Scientist: The target is a DUF2383 domain-containing protein from Burkholderiales: MDFEKYNRLIAAINDQLETIADMTQAQALTGCANEDNPLFKAAMREHKRLTDAAAKLNDQALRALGINQ

The starting design is a 93-residue minibinder: MTLDELIEILKKMMSTAEEILEEAQKAPNSKTLEGKEFMNKILLFLISAFETLDEIYLAKSKGDDSPETLAKFEKLVAENEKMYDDVIAVKNS

Folding the sequences together gives this model.
Amino acid sequence: MDFEKYNRLIAAINDQLETIADMTQAQALTGCANEDNPLFKAAMREHKRLTDAAAKLNDQALRALGINQ
Amino acid sequence: MTLDELIEILKKMMSTAEEILEEAQKAPNSKTLEGKEFMNKILLFLISAFETLDEIYLAKSKGDDSPETLAKFEKLVAENEKMYDDVIAVKNS
């Protein structure tokens, strides 16, 4: 396992998640955080894709460390 | 193909995708949802390729270059190439 590359990928995912959270928060403050808003739906879809990817990557790192086989 | 050849294919695609990600982070649309969707597509490829590369290195460390192992990894690398091609297609659109 290349943990330097793992750390860079996790950091990039977290940066993306923070930006998406800022977008959805702005939509909530303007009353646009609902399922009728295509920008809100797209943001929530991307958030889920990234959290699923981070979970996969974390499981891979735990297996490499012998913690979660 | 050999395990070493498959490793080099993945490494080359990953190196190019990392450059594209850096460019996308600096692009004028980097803070828009469209820009974030593109960067997410690049990240999903990089994560899949990283996982595949790590599995190939594990097989190589065990000396496992059986025809079954090679066929498995050829299929996984082809799947990663499809994701990579989609990144390239979006970049060029």
């Amino acid at each position: 396992m290349d943990f330097e590359k793992y750390n860079r990928l996790i950091a990039a995912i977290n940066d993306q998640l923070e930006t998406i959270a800022d977008m959805t928060q702005a939509q909530a403050l303007t009353g646009c955080a609902n399922e009728d808003n295509p920008l809100f739906k797209a943001a929530m879809r991307e958030h889920k894709r990234l959290t699923d990817a981070a979970a996969k990557l974390n499981d891979q790192a735990l297996r490499a460390l012998g913690i979660n086989q | 193909m050999t395990l070493d050849e498959l490793i080099e294919i993945l490494k080359k695609m990953m190196s190019t995708a990392e450059e594209i990600l850096e460019e996308a982070q600096k692009a004028p649309n980097s803070k828009t949802l469209e820009g974030k969707e593109f960067m997410n597509k690049i990240l999903l490829f990089l994560i899949s390729a990283f996982e595949t590369l790590d599995e190939i290195y594990l097989a190589k460390s065990k000396g496992d270059d059986s025809p079954e192992t090679l066929a498995k990894f050829e299929k996984l690398v082809a799947e990663n190439e499809k994701m990579y091609d989609d990144v390239i297609a979006v970049k060029n659109s």

How does it sit?

Colleague: Every structure and outcome here is computed, with nothing measured in a lab. The binder lays its second helix against the target's helices. Binder L43, L46, I47 and F50 cover a largely nonpolar strip including target L9, A12, I13, A53 and L57, with polar contacts at either end. From the first helix, M14 and E18 reach target K5.

Scientist: What does M39E/L46F do?

Colleague: It is predicted to weaken binding. Binder M39 grazes target Q16 and L46 rests on target L9, while the variant has no reliable placement. Either the new charge or the larger ring could be responsible.

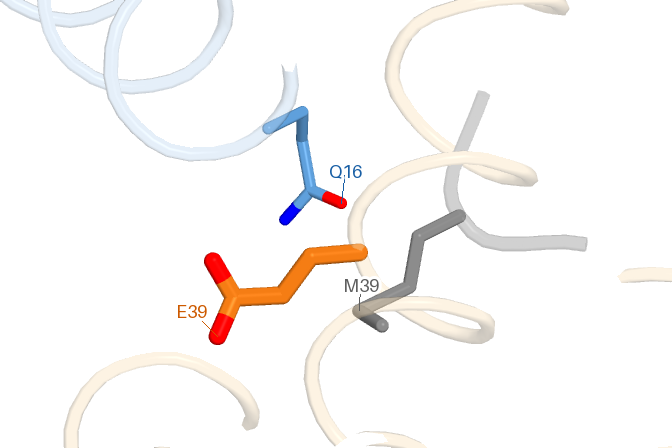
M39E near target Q16, with the old side chain gray, the new one orange and target residues blue. Dashes in these pictures mark polar contacts in a single prediction; a bond that most other predictions lack is treated as absent in the text.

Scientist: And E37R?

Colleague: That variant is predicted to bind worse. Binder E37 lies against target E46, a like charge, so arginine looks attractive on paper. Yet the binder's position becomes uncertain, and the contacts don't explain why.

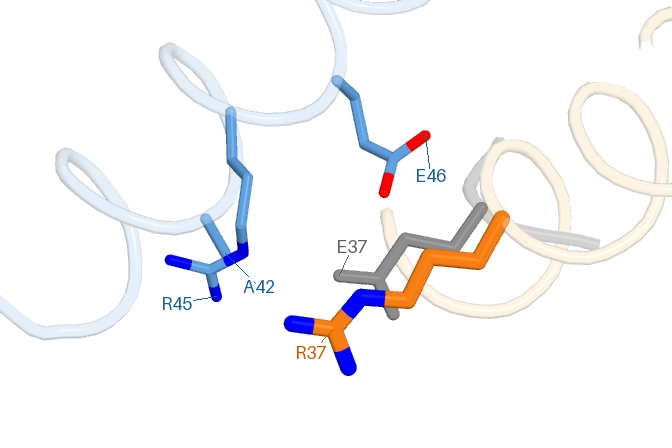
E37R with target A42, R45 and E46.

Scientist: What about N40W/I47Y?

Colleague: The pair is predicted to be damaging. Binder N40 hydrogen-bonds to target E46 and touches L50, while I47 meets target I13 and A53. With two large rings there, no convincing arrangement emerges, possibly through crowding.

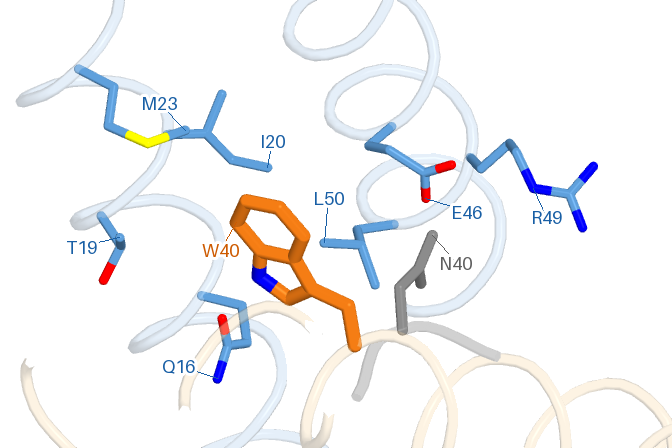
N40W with target Q16, E46, R49 and L50.

Scientist: And N40W alone?

Colleague: It is predicted to diminish binding, again without a dependable pose. Tryptophan is therefore enough to hurt, perhaps because it cannot fit where asparagine reaches target E46.

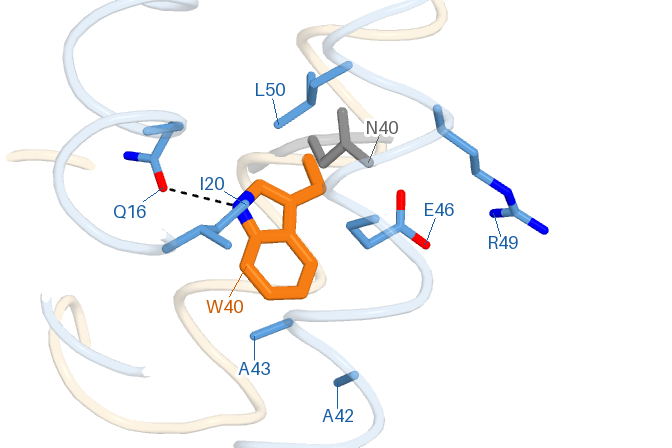
N40W amid target Q16, I20, E46 and L50.

Scientist: How does K36A fare?

Colleague: It is predicted to bind worse. Binder K36 hydrogen-bonds to target Q16 and leans on T19. Alanine leaves the docking unresolved, and may offer too little surface to replace the lysine.

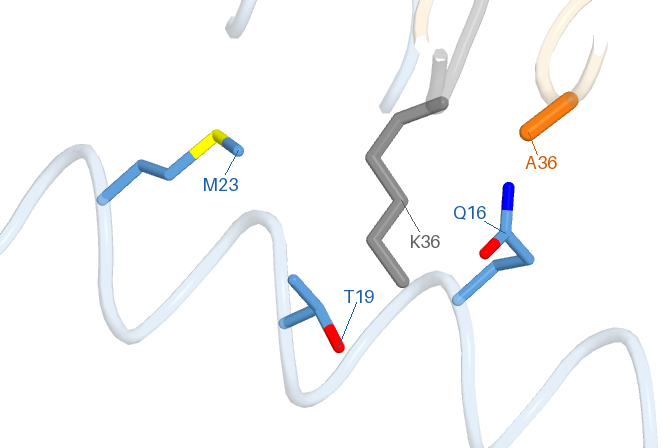
K36A laid onto the parent's pose, with target Q16, T19 and M23.

Scientist: What happens with N40T/L44E?

Colleague: This is predicted to strengthen binding greatly, and it becomes the parent. Binder T40 keeps the hydrogen bond to target E46, adds one to Q16, and fits against R49 and L50. At 44, leucine merely touches target R49, whereas glutamate forms a salt bridge with it. Binder E51 also gains a bridge to target R63. Both substitutions look chemically suitable, but their shares can't be separated.

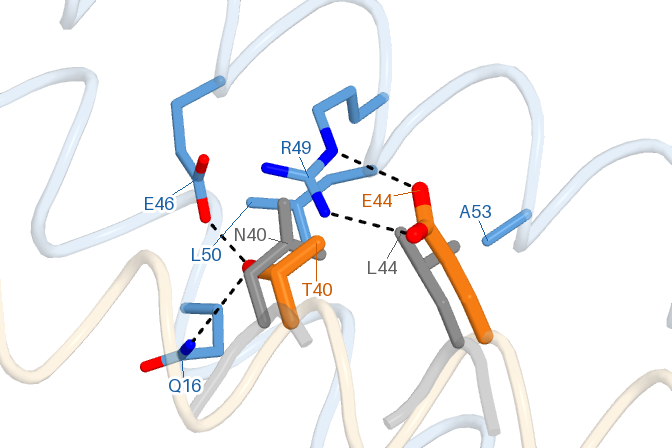
N40T/L44E with target Q16, E46, R49 and L50.

Scientist: What does K36T do on that parent?

Colleague: It is predicted to boost binding and is carried forward. Binder 36 gives up target Q16 and T19 to settle against I20, while T40 loses its packing on target E46. Threonine's compact branch plausibly supplies nonpolar contact that alanine cannot, although alanine sits in a different parent.

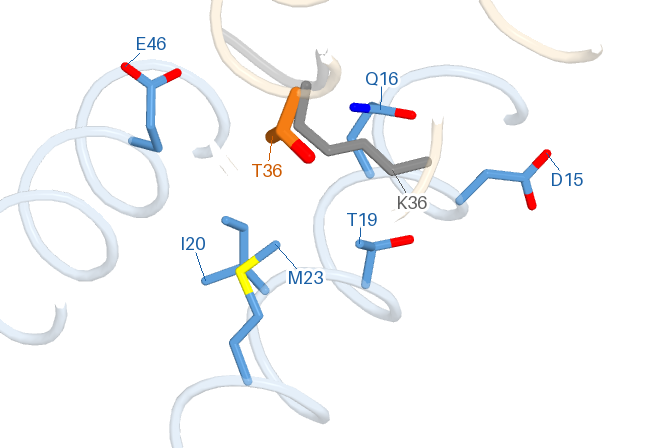
K36T with target Q16, T19 and I20.

Scientist: And E18Q/E51K?

Colleague: That variant is predicted to bind far worse. Binder E18 loses its salt bridge to target K5, and E51 its bridges to target K56 and R63. The binder docks differently, with Q18 at target L62 and the backbone of A55, and K51 without a lasting partner. Removing acids that face basic residues is a likely cause, though neither substitution is isolated.

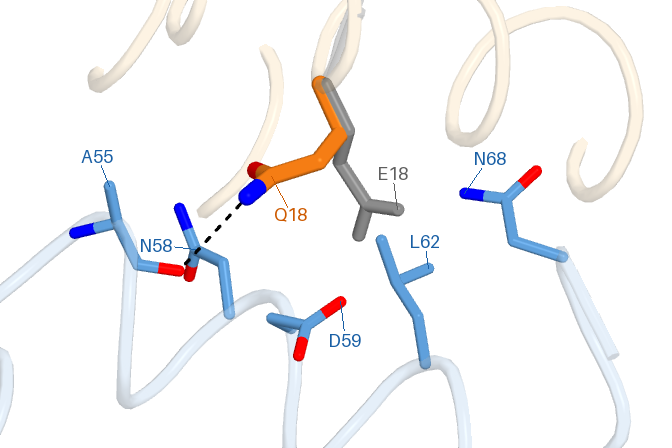
E18Q with the old binder laid onto the new pose, near target A55 and L62.

Scientist: How about I47V?

Colleague: It is predicted to be advantageous, giving a new parent. Binder I47 touches target A53, K56 and L57, and valine keeps the latter two. Binder E44 gains packing on target R49, while L33 leaves target M23. One carbon fewer may let the helix seat more comfortably.

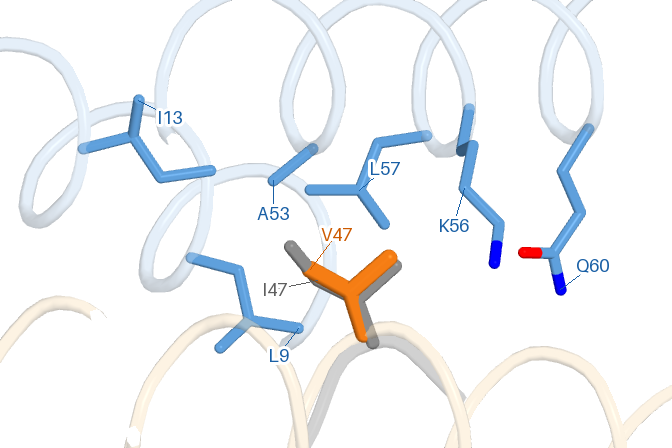
I47V with target A53, K56 and L57.

Scientist: And V47M?

Colleague: It is predicted to weaken binding sharply. Methionine trades target K56 and L57 for A53, and binder E44 stops packing on target R49. A long, flexible chain seems a poor match for this spot.

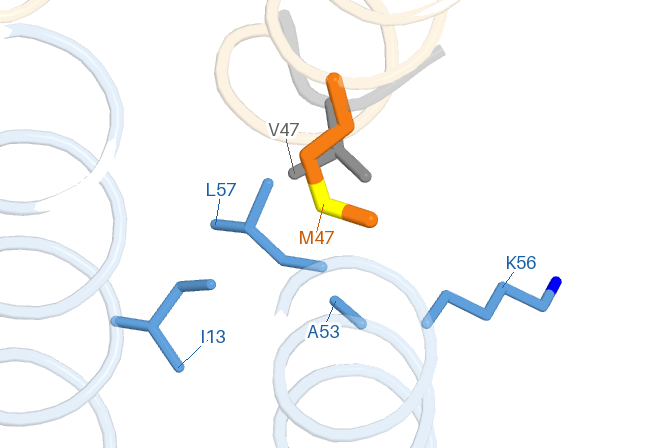
V47M with target A53, K56 and L57.

Scientist: What comes of I56V?

Colleague: It is predicted to be tolerated, with no real change, so the parent stays. Neither side chain at binder 56 keeps any contact with the target.

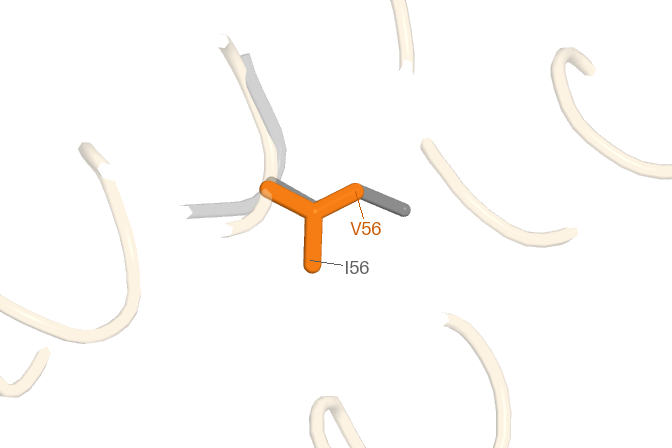
I56V, with no target residue near enough to draw.

Scientist: And E18D?

Colleague: It is predicted to bind about equally well and isn't adopted. The shorter acid still bridges to target K5, suggesting that either length serves.

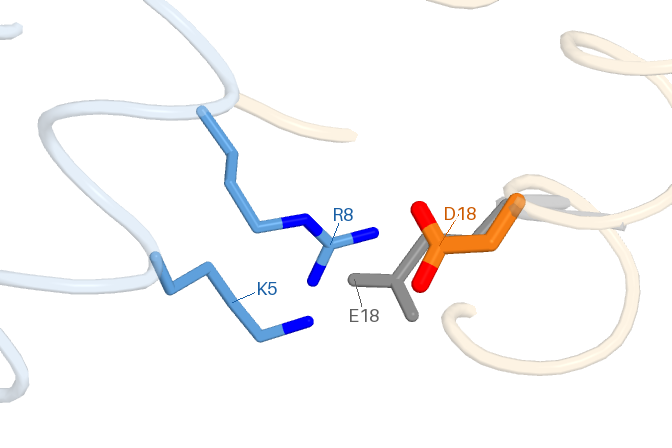
E18D with target K5 and R8.

Scientist: What about T32L/E37I?

Colleague: The pair is predicted to be severely damaging. Binder T32, in a loop, brushes target M23, and E37 lies on target E46. Neither replacement holds a target contact, so the added nonpolar surface finds no partner. Which one does the harm is unclear.

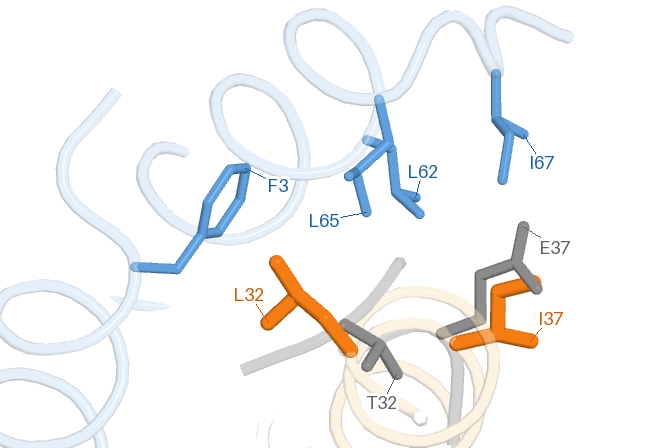
T32L/E37I with the old binder laid onto the new pose, near target F3, L62, L65 and I67.

Scientist: What does F50E do?

Colleague: It is predicted to leave binding about the same, and the parent stands. Binder F50 spreads across target M1, D2, K5, Y6, L9, L57 and Q60. Glutamate keeps only K5, now with a salt bridge. Binder V47 gains a backbone hydrogen bond with target Q60, and E51 loses its bridge to target K56. The new polar contacts may offset the lost packing.

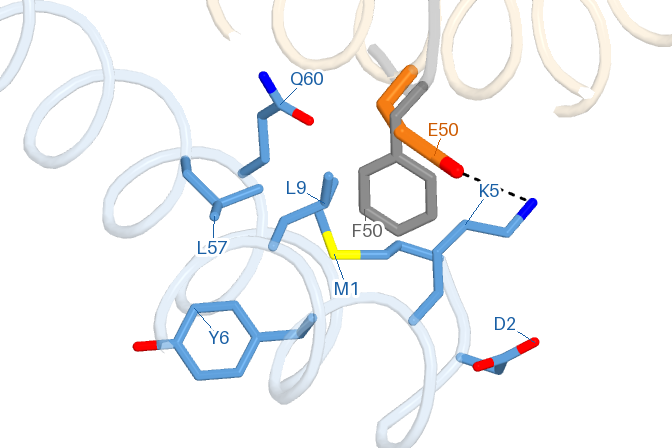
F50E with target K5, Y6, L9, L57 and Q60.

Scientist: And D54E?

Colleague: It is predicted to be neutral and isn't kept. Binder D54 hydrogen-bonds to target Q60 and the backbone of M1, whereas glutamate only rests against them. Binder E51 also loses target K56 and Q60, and F50 loses target D2. Those contacts appear dispensable here.

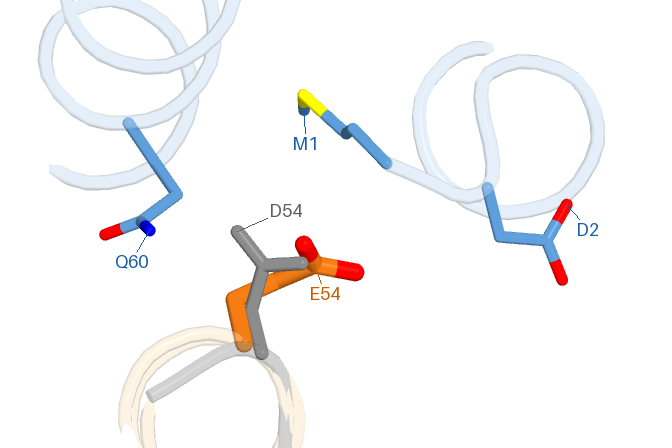
D54E with target M1, D2 and Q60.

Scientist: How does V47N fare?

Colleague: It is predicted to diminish binding greatly. Asparagine exchanges valine's packing on target K56 and L57 for hydrogen bonds to Q60 and the backbone of A53. Despite some gains at binder E18 and L33, binder L43, E44 and L46 lose their packing on target A12, R49 and L9. A polar amide probably disturbs the nonpolar center.

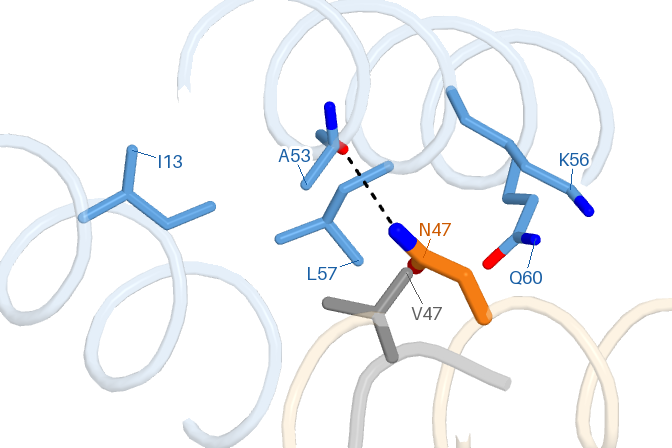
V47N with target A53, K56, L57 and Q60.

Scientist: And T40N/V47I?

Colleague: Restoring those starting residues is predicted to weaken binding. Binder N40 hydrogen-bonds to target Q16 and E46 but lacks threonine's contact with R49, and I47 touches target A53 in place of L57. That agrees with valine's earlier advantage, but leaves the separate effect at 40 unknown.

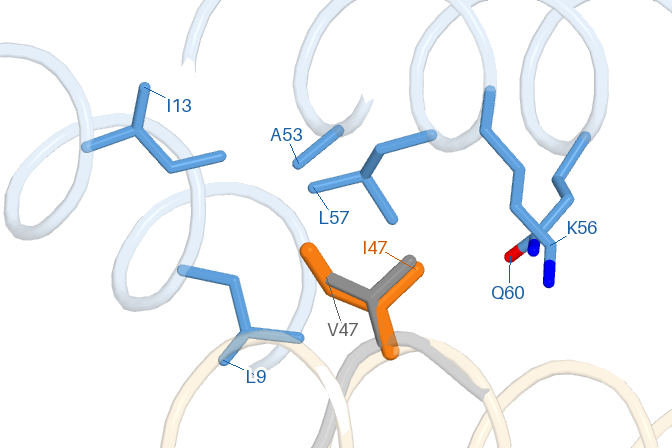
V47I with target A53, K56 and L57.

Scientist: Which design comes out best?

Colleague: The one carrying K36T/N40T/L44E/I47V, which has a confidently modelled interface and is predicted to bind far better than the start: MTLDELIEILKKMMSTAEEILEEAQKAPNSKTLEGTEFMTKILEFLVSAFETLDEIYLAKSKGDDSPETLAKFEKLVAENEKMYDDVIAVKNS

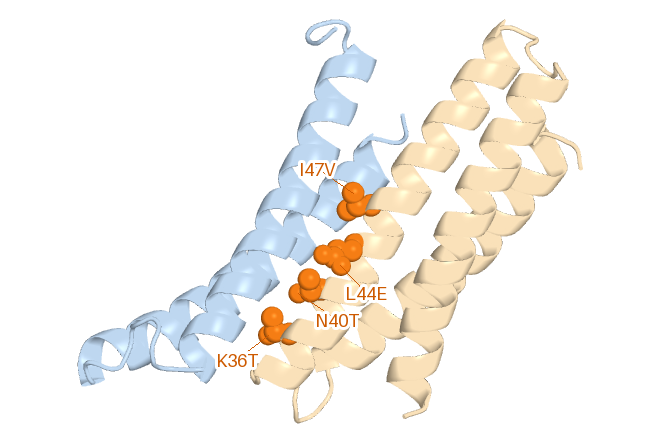
The whole final complex, with the target pale blue, the binder pale orange and side chains that differ from the start as orange spheres.

Scientist: So what does this target want from a binder?

Colleague: The predictions favor a helix with compact side chains along its contact face. That means valine at binder 47 against target K56 and L57, with L43 and L46 covering target A12, I13 and L9. They favor threonine at 36 against target I20, and threonine at 40 near target E46 together with glutamate at 44 for target R49.

They also favor keeping acids at binder 18 and 51, facing target K5, K56 and R63, although the evidence covers the two jointly. There is latitude at binder 50, 54 and 56, despite F50's broad footprint.

They disfavor tryptophan at 40, methionine or asparagine at 47, alanine at 36, and the pairs M39E/L46F and T32L/E37I. Binder E37 is best left alone, since even the seemingly complementary arginine is predicted to weaken binding.